Notes on a nanobody against the Ecp2 effector domain protein from Valsaceae

A tryptophan followed directly by two phenylalanines, all in a loop, is the most distinctive feature of the target site discussed here. The target is an Ecp2 effector protein domain-containing protein from Valsaceae, and the binder is a nanobody. The effects of the changes were worked out on a computer from scores of modelled interfaces, and the structures were modelled too; nothing was measured.

Target sequence: MRASSALIILTGLAFSAYAASADEYTNDNCSGDPSYPHSPSWFFGDDQITIDDTTKAVKTDATLDTWGAYSEKTDDGDCAGDYLGDLDDDCHNVDTFISGKRIKCVALNVNAMGRKH
Starting nanobody: QVQLQESGGGLVQPGGSLRLSCAASGFTISTYPMGWFRQAPGKEREFVAASFSYYDVTNYADSVKGRFTISTDNAKNTVYLQMNSLNSGDTAVYYCAAKQRNVNREKPRKSEIYWGQGTQVTVSS

The two are predicted to dock like this:
Amino acid sequence: MRASSALIILTGLAFSAYAASADEYTNDNCSGDPSYPHSPSWFFGDDQITIDDTTKAVKTDATLDTWGAYSEKTDDGDCAGDYLGDLDDDCHNVDTFISGKRIKCVALNVNAMGRKH
Amino acid sequence: QVQLQESGGGLVQPGGSLRLSCAASGFTISTYPMGWFRQAPGKEREFVAASFSYYDVTNYADSVKGRFTISTDNAKNTVYLQMNSLNSGDTAVYYCAAKQRNVNREKPRKSEIYWGQGTQVTVSS
């Protein structure tokens, strides 16, 4: 979905881009290498990340925006369903974050409190 | 409908200055990352400068730091690129870009990047 668009514009952005990541792990403590790393920049890369069915945890980090967790994902790769809450800069188990609901998608949202120092 | 319209390009001698403008409609620029990219003939489009006004942050490519300044006028919904000390390596079509950012957590929206049509800058002796 995104690979072809990102090809033209990747140069020059990797170092200067705002830092955000949402890395998926098949373990529940975010150890070792992620199964699926995701590091969107200001302009490129996915800022809505569907969570693979084999994923047990997602490690989220963001300097400016905030990752939000969602209960559903679409076939087109978008977040849907209930908003489950914000994810801080930590490792999050996708099955225990909210009792009875799995995190199936994470999306970058504008931080409601604005920029932090 | 999101639209970006660049203006202000032209022919300039080395060492000269130009100010590019990007007028946006269909969204409020303060809530989206806004950027300038450029593409010289035969080269890939490359990042020049960006502003995320909501957070009051800017970024620049190393090749333009100290010479170019990105700024915004939120009342006019317009982004500017002030280009000083121009050299022949700055010759390119300059494009304005905006990246949609979700502001409503309850109704997430698909992320999209929007491009202007470009404005030519030519630095020639």

Residues are numbered sequentially along each chain, not by an antibody scheme. The aromatic run is target W42, F43 and F44. Near it lie the acids D47 and D65, and the site continues through Y70 and Y83 to V110 and N111. The starting nanobody met it mostly with CDR2 and CDR3. Each round below was compared with the parent, meaning the best design so far, and a change was carried forward only if it was predicted to improve on that parent.

Round 1 was Y55H+K99I. In CDR2, the binder's Y55 packed on target L64, D65, N111, G114 and R115, with hydrogen bonds to D65 and to the backbones of L64 and N111. In CDR3, K99 packed on W42 and F43 and hydrogen-bonded to the backbone of F43. With Y55H+K99I, the overall complex was predicted to be far more loosely bound, and the parent stayed. H55 kept only L64, while I99 still packed on W42 and F43 but lost its hydrogen bond. The loss of polar contacts at both positions probably hurt, in unknown shares.

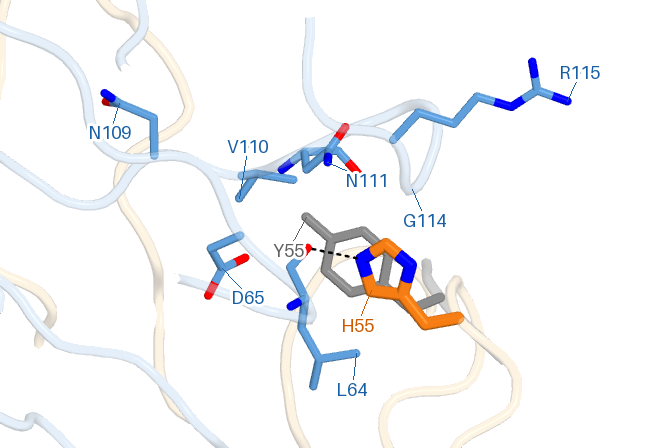
Close-up of Y55H, with the old side chain in gray, the new one in orange and target residues L64, D65, N109, V110, N111, G114 and R115 in blue. Here and below, any dashes link polar atoms that lie close in one sampled model; the description keeps to bonds found in a majority of the models.

Round 2 was R101Y+R105M, both in CDR3. R101 formed salt bridges with target D47 and D65 and packed on V110. R105 formed one with D86 and also touched Y83 and N109. Assuming the binder acquires R101Y+R105M, the complex was expected to be far less stable, so neither change was kept. The model could not place either new side chain reliably, so there are no new contacts to read. Removing two positive charges that faced acids is a likely part of the cause.

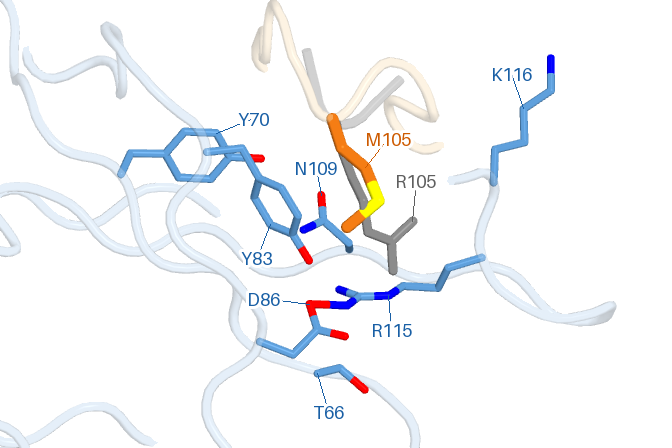
Close-up of R105M, with target residues T66, Y70, Y83, D86, N109, R115 and K116.

Round 3 was V103F+P108L, also in CDR3. V103 packed on target V110, and P108 on Y70 and C79. Logged V103F+P108L. Predicted affinity for the target: improved, and this became the new parent. F103 still packed on V110, while L108 now reached Q48 and A107 as well as Y70 and C79. The binder's K110 gained a salt bridge with D78, though N102 lost its hydrogen bond to N109. Larger nonpolar side chains probably covered the surface better, but the two changes came as a pair.

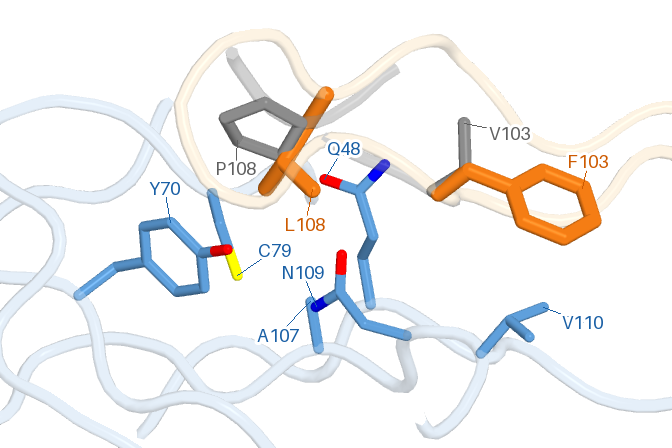
Close-up of P108L and V103F, with target residues Q48, Y70, C79, A107, N109 and V110.

Round 4 was N102I+F103V. N102 shared a backbone-to-backbone hydrogen bond with target V110, and F103 packed on the same residue. With N102I+F103V, the modelled complex seemed far more loosely bound, and the parent stayed. I102 kept the backbone bond and packed on Q48 and N109, but V103 only grazed V110, and L108 lost Q48 and A107. The smaller side chain at 103 may explain part of this; the share due to N102I is unknown.

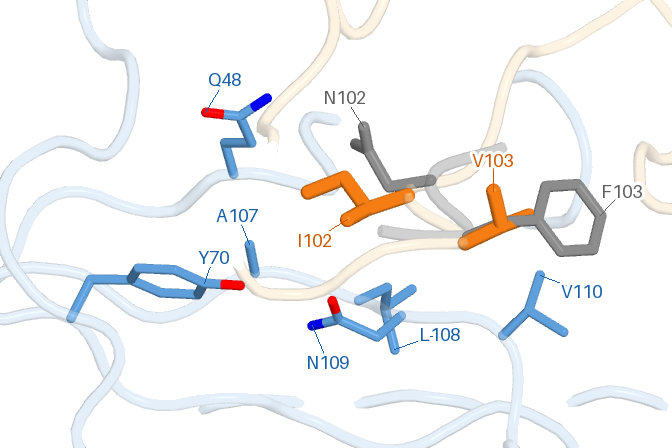
Close-up of N102I and F103V, with target residues Q48, Y70, A107, L108, N109 and V110.

Round 5 was G35A+Y54D. G35, in CDR1, made only slight contact with target F43. Y54, in CDR2, packed on V110 and G114 and hydrogen-bonded to the backbone of N111. Assuming the binder acquires G35A+Y54D, the complex was predicted to be less stable, and the changes were dropped. A35 packed on F43, but D54 held no steady contact, and the neighboring Y55 lost its contacts with D65. A small, charged aspartate is probably a poor stand-in for an aromatic ring beside V110.

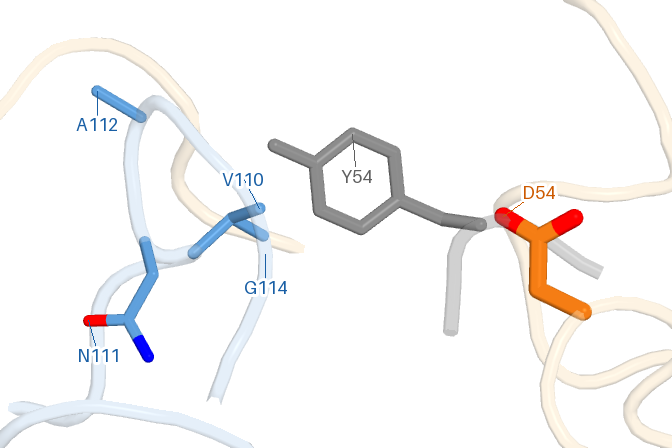
Close-up of Y54D, with target residues V110, N111, A112 and G114.

Round 6 was F52Y+L108S. F52, in CDR2, packed on target W42; L108 packed on Q48, Y70, C79 and A107. Logged F52Y+L108S. Predicted affinity for the target: maintained, at about the parent's level, so the parent stayed. Y52 kept W42 and added a hydrogen bond to D65, while S108 made only faint contact with its surroundings. The gain at 52 may have offset the loss at 108, but neither was tested alone.

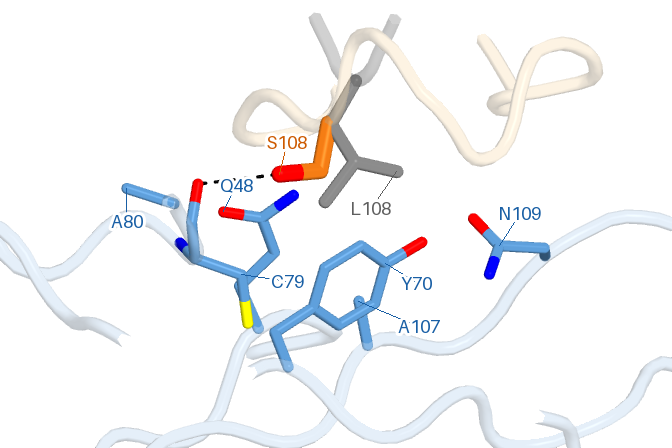
Close-up of L108S, with target residues Q48, Y70, C79, A80, A107 and N109.

Round 7 was E106S+L108Y. E106 made little contact with target Y83, and L108 sat on Q48, Y70, C79 and A107. With E106S+L108Y, the complex was predicted to be more loosely bound, and the parent stayed. S106 touched Y83 as lightly as before. Y108 packed on Q48, Y70, A107 and N109 and hydrogen-bonded to D47, but the backbone hydrogen bond from the binder's R109 to Q48 was lost. These contacts do not clearly explain the drop.

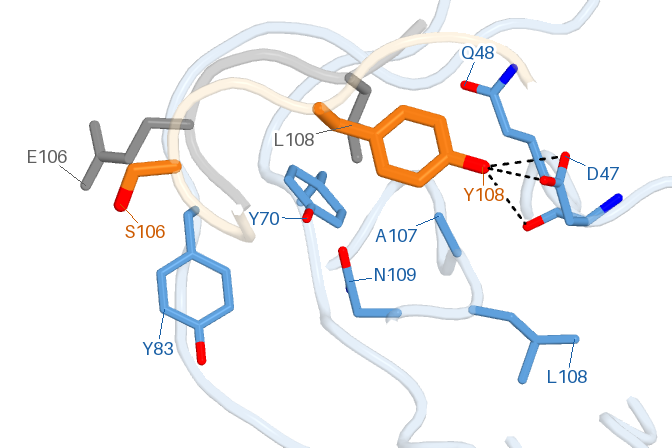
Close-up of L108Y and E106S, with target residues D47, Q48, Y70, Y83, A107, L108 and N109.

Round 8 was S51N+Y55D, both in CDR2. S51 lightly touched target W42, and Y55 held its broad set of contacts around L64, D65 and N111. Assuming the binder acquires S51N+Y55D, the complex was expected to be less stable, and it was not kept. N51 behaved like S51, but D55 packed only on L64, and the salt bridge from R101 to D47 was lost. An aspartate at 55 gives up the aromatic ring and puts a negative charge near an acidic patch, which probably counted against it.

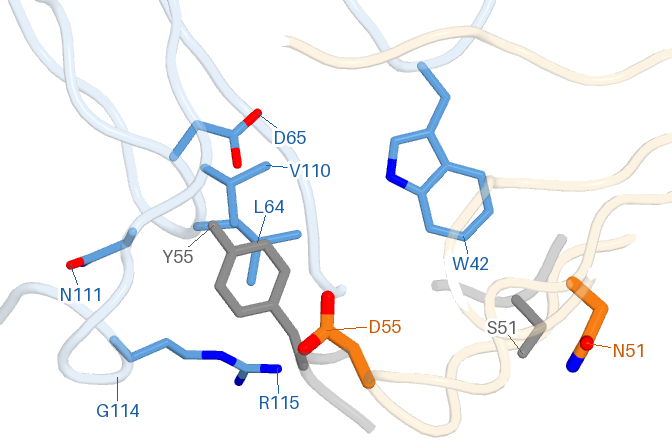
Close-up of Y55D and S51N, with target residues W42, L64, D65, V110, N111, G114 and R115.

Round 9 was P33N+R101H. P33, in CDR1, packed on target W42 and F43; R101 bridged to D47 and D65 and packed on V110. Logged P33N+R101H. Predicted affinity for the target: maintained, roughly, so the parent stayed. N33 still packed on W42 and F43. H101 kept only a hydrogen bond to D65, while Y55 picked up V110 and N59 picked up W42. Those new contacts may have made up for the lost salt bridges.

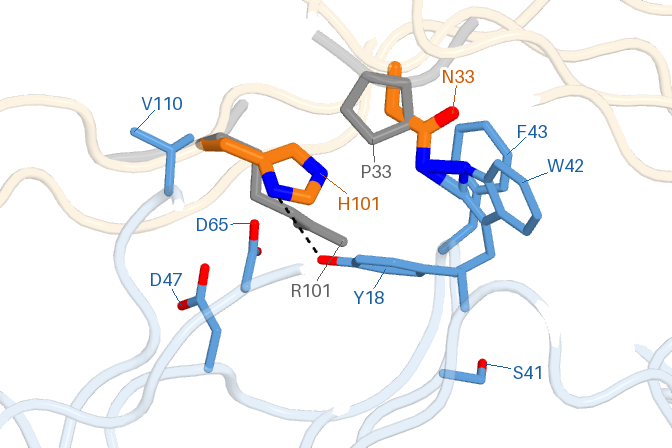
Close-up of R101H and P33N, with target residues Y18, S41, W42, F43, D47, D65 and V110.

Round 10 was K99H+I113L. K99 packed on target W42 and F43 with a hydrogen bond to the backbone of F43, and I113 packed on F43 and F44. With K99H+I113L, the overall complex was predicted to be more loosely bound, and the parent stayed. H99 hydrogen-bonded to the backbones of W42 and F43 and packed on F43 and F44, while L113 kept only F44. R101 also lost V110. With gains and losses this mixed, the contacts give no clear reason.

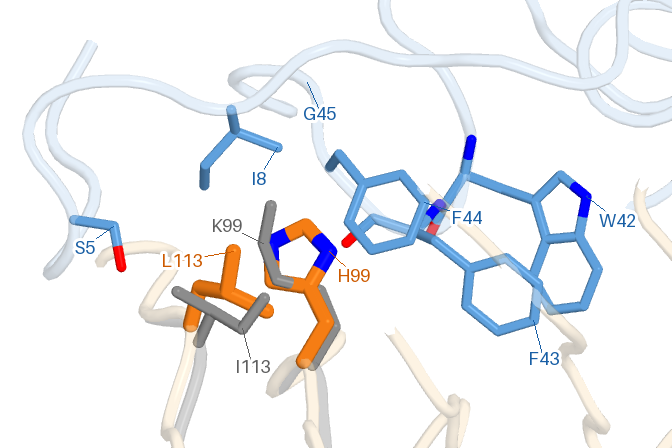
Close-up of K99H and I113L, with target residues S5, I8, W42, F43, F44 and G45.

Round 11 was R101N+F103R. R101 bridged to target D47 and D65, and F103 packed on V110. Assuming the binder acquires R101N+F103R, the complex was predicted to be far less stable, and it was dropped. N101 packed only on V110, and R103 moved to N111, with packing and a backbone hydrogen bond. The likely reason is that the acids lost their positive partner while V110 lost its aromatic one.

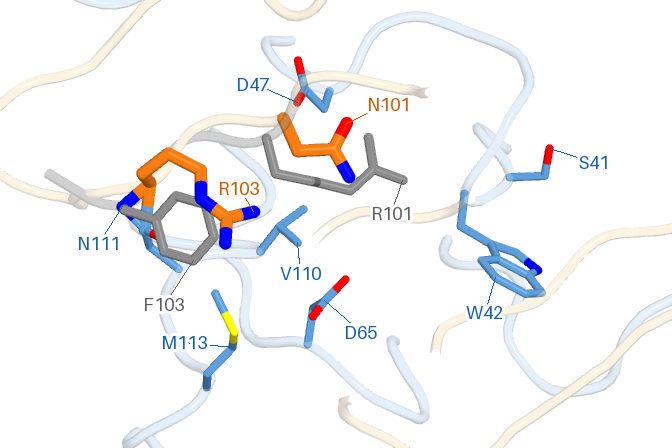
Close-up of R101N and F103R, with target residues S41, W42, D47, D65, V110, N111 and M113.

Round 12 was R105P alone. R105 packed on target Y83 and N109, formed a salt bridge with D86, and hydrogen-bonded to the backbone of V110; its own backbone bonded to Y70. Logged R105P. Predicted affinity for the target: improved, and this became the new parent. P105 kept the backbone bond to Y70 and the packing on Y83, and added R115. Y55 also reached V110, and E106 packed on Y83. On contacts alone the loss of the salt bridge looks costly, so they do not fully explain the gain.

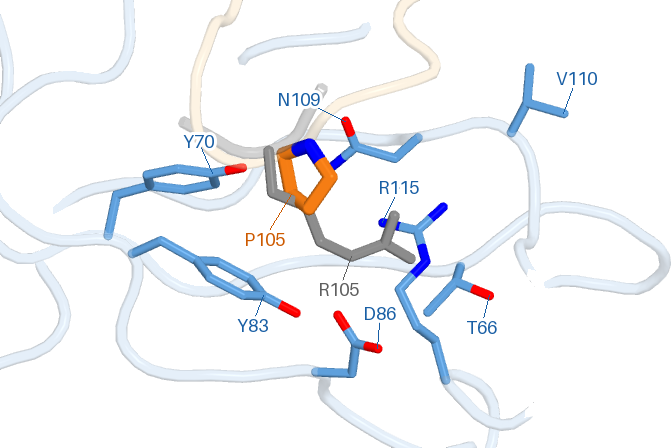
Close-up of R105P, with target residues T66, Y70, Y83, D86, N109, V110 and R115.

Round 13 was Y54F alone. Y54 packed on target V110 and hydrogen-bonded to the backbone of N111. With Y54F, the modelled complex seemed about as tightly bound, and the parent stayed. F54 gave up the hydrogen bond but packed on A112 as well as V110. Nonpolar packing probably made up for the lost polar contact.

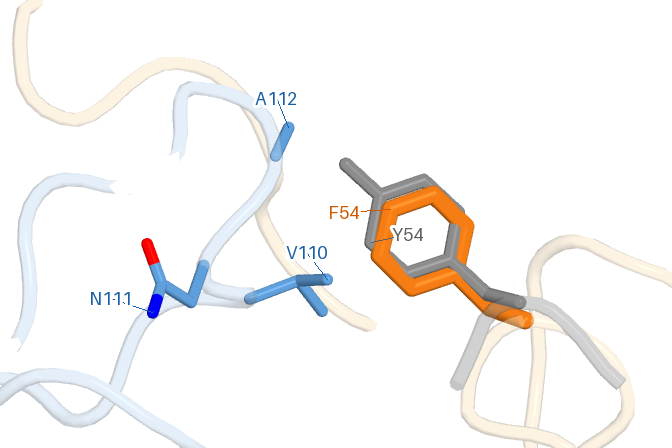
Close-up of Y54F, with target residues V110, N111 and A112.

Round 14 was G35K+Y55K. G35 lightly touched target F43, and Y55 packed on L64, D65, V110 and N111 with its hydrogen bonds in place. Assuming the binder acquires G35K+Y55K, the complex was expected to be far less stable, and it was not kept. The binder settled in a different pose, where K35 packed on W42 and K55 hydrogen-bonded to the backbones of A62 and D65. Losing the aromatic ring at 55 may have contributed, but the shift prevents a residue-by-residue account.

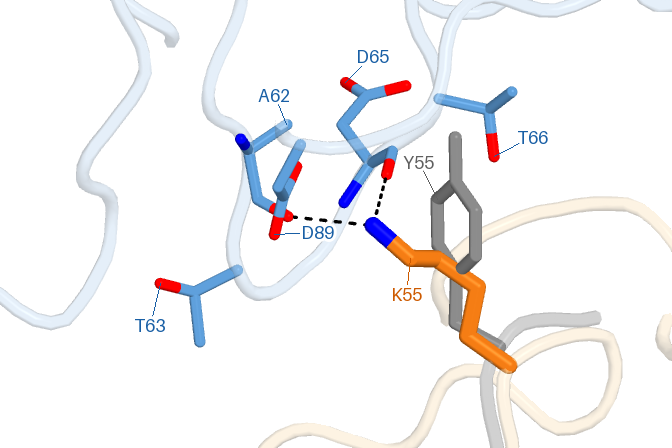
Close-up of Y55K, the old binder laid onto the new pose, with target residues A62, T63, D65, T66 and D89.

Round 15 was Y55D+N104Q. Y55 made the contacts just described, and N104, in CDR3, barely met target N109. Logged Y55D+N104Q. Predicted affinity for the target: worsened, by a large margin, so the parent stayed. Neither D55 nor Q104 kept a steady contact. Since N104 had offered little, the loss at 55 is the likelier cause.

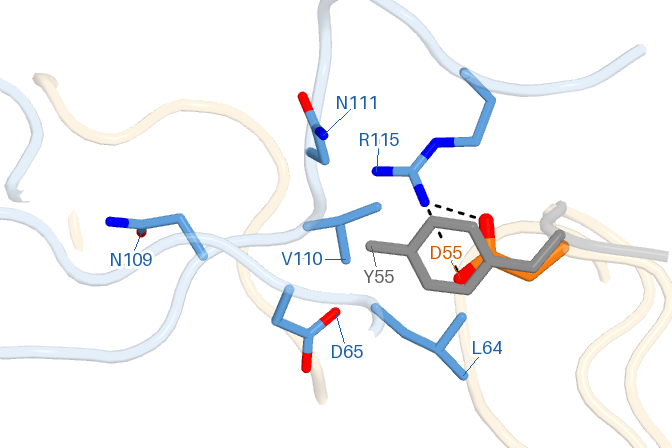
Close-up of Y55D, with target residues L64, D65, N109, V110, N111 and R115.

Round 16 was P33L+Y54F. P33 packed on target W42 and F43; Y54 packed on V110 and bonded to the backbone of N111. With P33L+Y54F, the overall complex was predicted to be more tightly bound, and this became the new parent. L33 held W42 and F43, F54 packed on V110 and A112, and both F52 and Y55 now reached Y18. Y54F alone had made little difference on the same parent, so the gain probably depends on P33L, by itself or in combination.

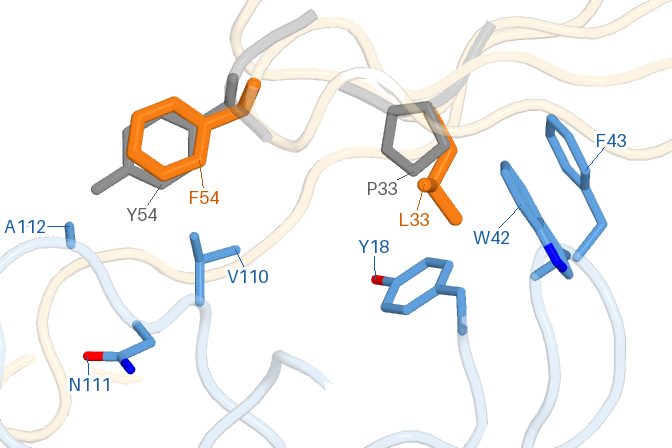
Close-up of Y54F and P33L, with target residues Y18, W42, F43, V110, N111 and A112.

Round 17 was F52S+K110A. F52 packed on target Y18, W42 and V110, while K110, in CDR3, only skimmed Q48, D76 and D78. Assuming the binder acquires F52S+K110A, the complex was predicted to be far less stable, and the parent stayed. No reliable placement came out of the model, so new contacts cannot be given. Swapping a large aromatic for a small polar serine beside W42 is a plausible cause.

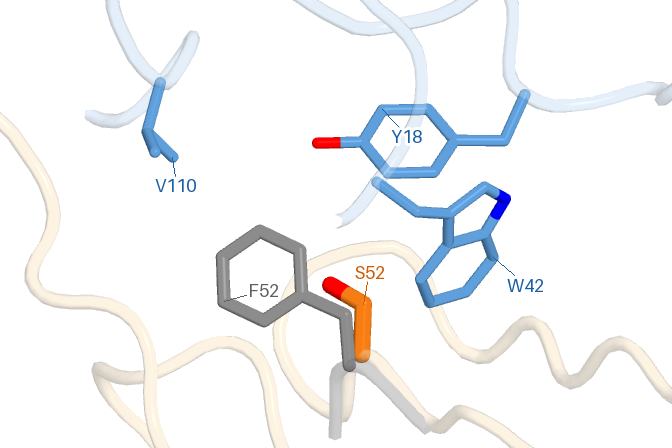
Close-up of F52S, the variant laid onto the earlier design's pose, with target residues Y18, W42 and V110.

Round 18 was S51D alone. S51 sat at the edge of target W42 with little contact. Logged S51D. Predicted affinity for the target: worsened, so the change was dropped. D51 touched W42 no more than before, but F52 lost its packing there, and K99 and R101 both lost their salt bridges with D47. A new negative charge near these two basic residues probably disturbed their pairing with the target.

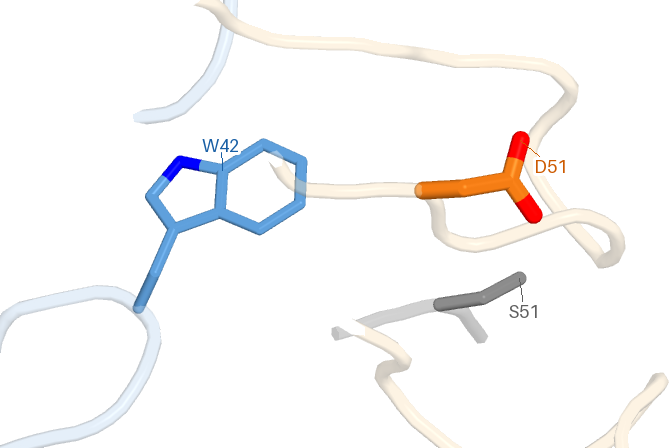
Close-up of S51D, with target residue W42.

The best design overall was therefore the parent from round 16, which carries P33L, Y54F, V103F, R105P and P108L. It was predicted to be far better than the starting nanobody.

Final design: QVQLQESGGGLVQPGGSLRLSCAASGFTISTYLMGWFRQAPGKEREFVAASFSFYDVTNYADSVKGRFTISTDNAKNTVYLQMNSLNSGDTAVYYCAAKQRNFNPEKLRKSEIYWGQGTQVTVSS

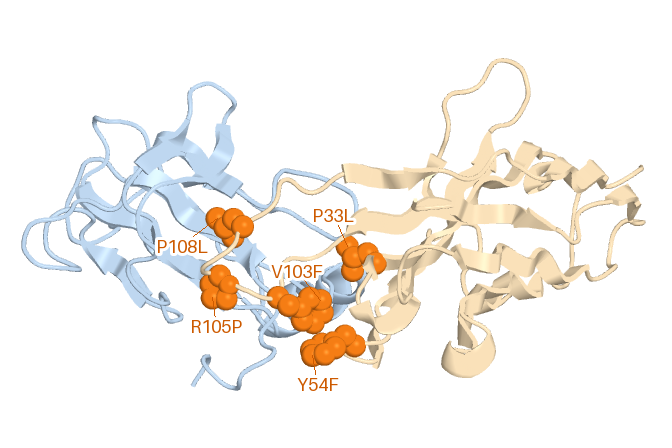
The whole final complex, with the target in pale blue, the binder in pale orange and the side chains that differ from the start as orange spheres.

For this target, the predictions favor a nonpolar surface against W42, F43 and F44, supplied by L33, F37, A50, F52 and I113 of the binder. Position 52 appears to want an aromatic, since tyrosine was tolerated and serine was not, though each came with another change. Y55 looks like the anchor of CDR2: histidine, lysine and aspartate all did worse there, always alongside a second change. Next to it, position 54 accepts tyrosine or phenylalanine against V110, while aspartate came with a loss.

In CDR3, the predictions favor a basic residue at 101 facing D47 and D65. Tyrosine and asparagine came with large losses, although histidine was tolerated in one pair. K99 supports the same acidic patch, and position 103 seems best filled by phenylalanine against V110. Leucine at 108 suits the pocket around Y70, C79 and A107, but the serine result shows that it may not be essential. Proline at 105 has the clearest support, having been tested alone, even though the reason remains open. Above all, the predictions advise against adding negative charge to CDR2, where every aspartate tried, at 51, 54 or 55, came with a worse result.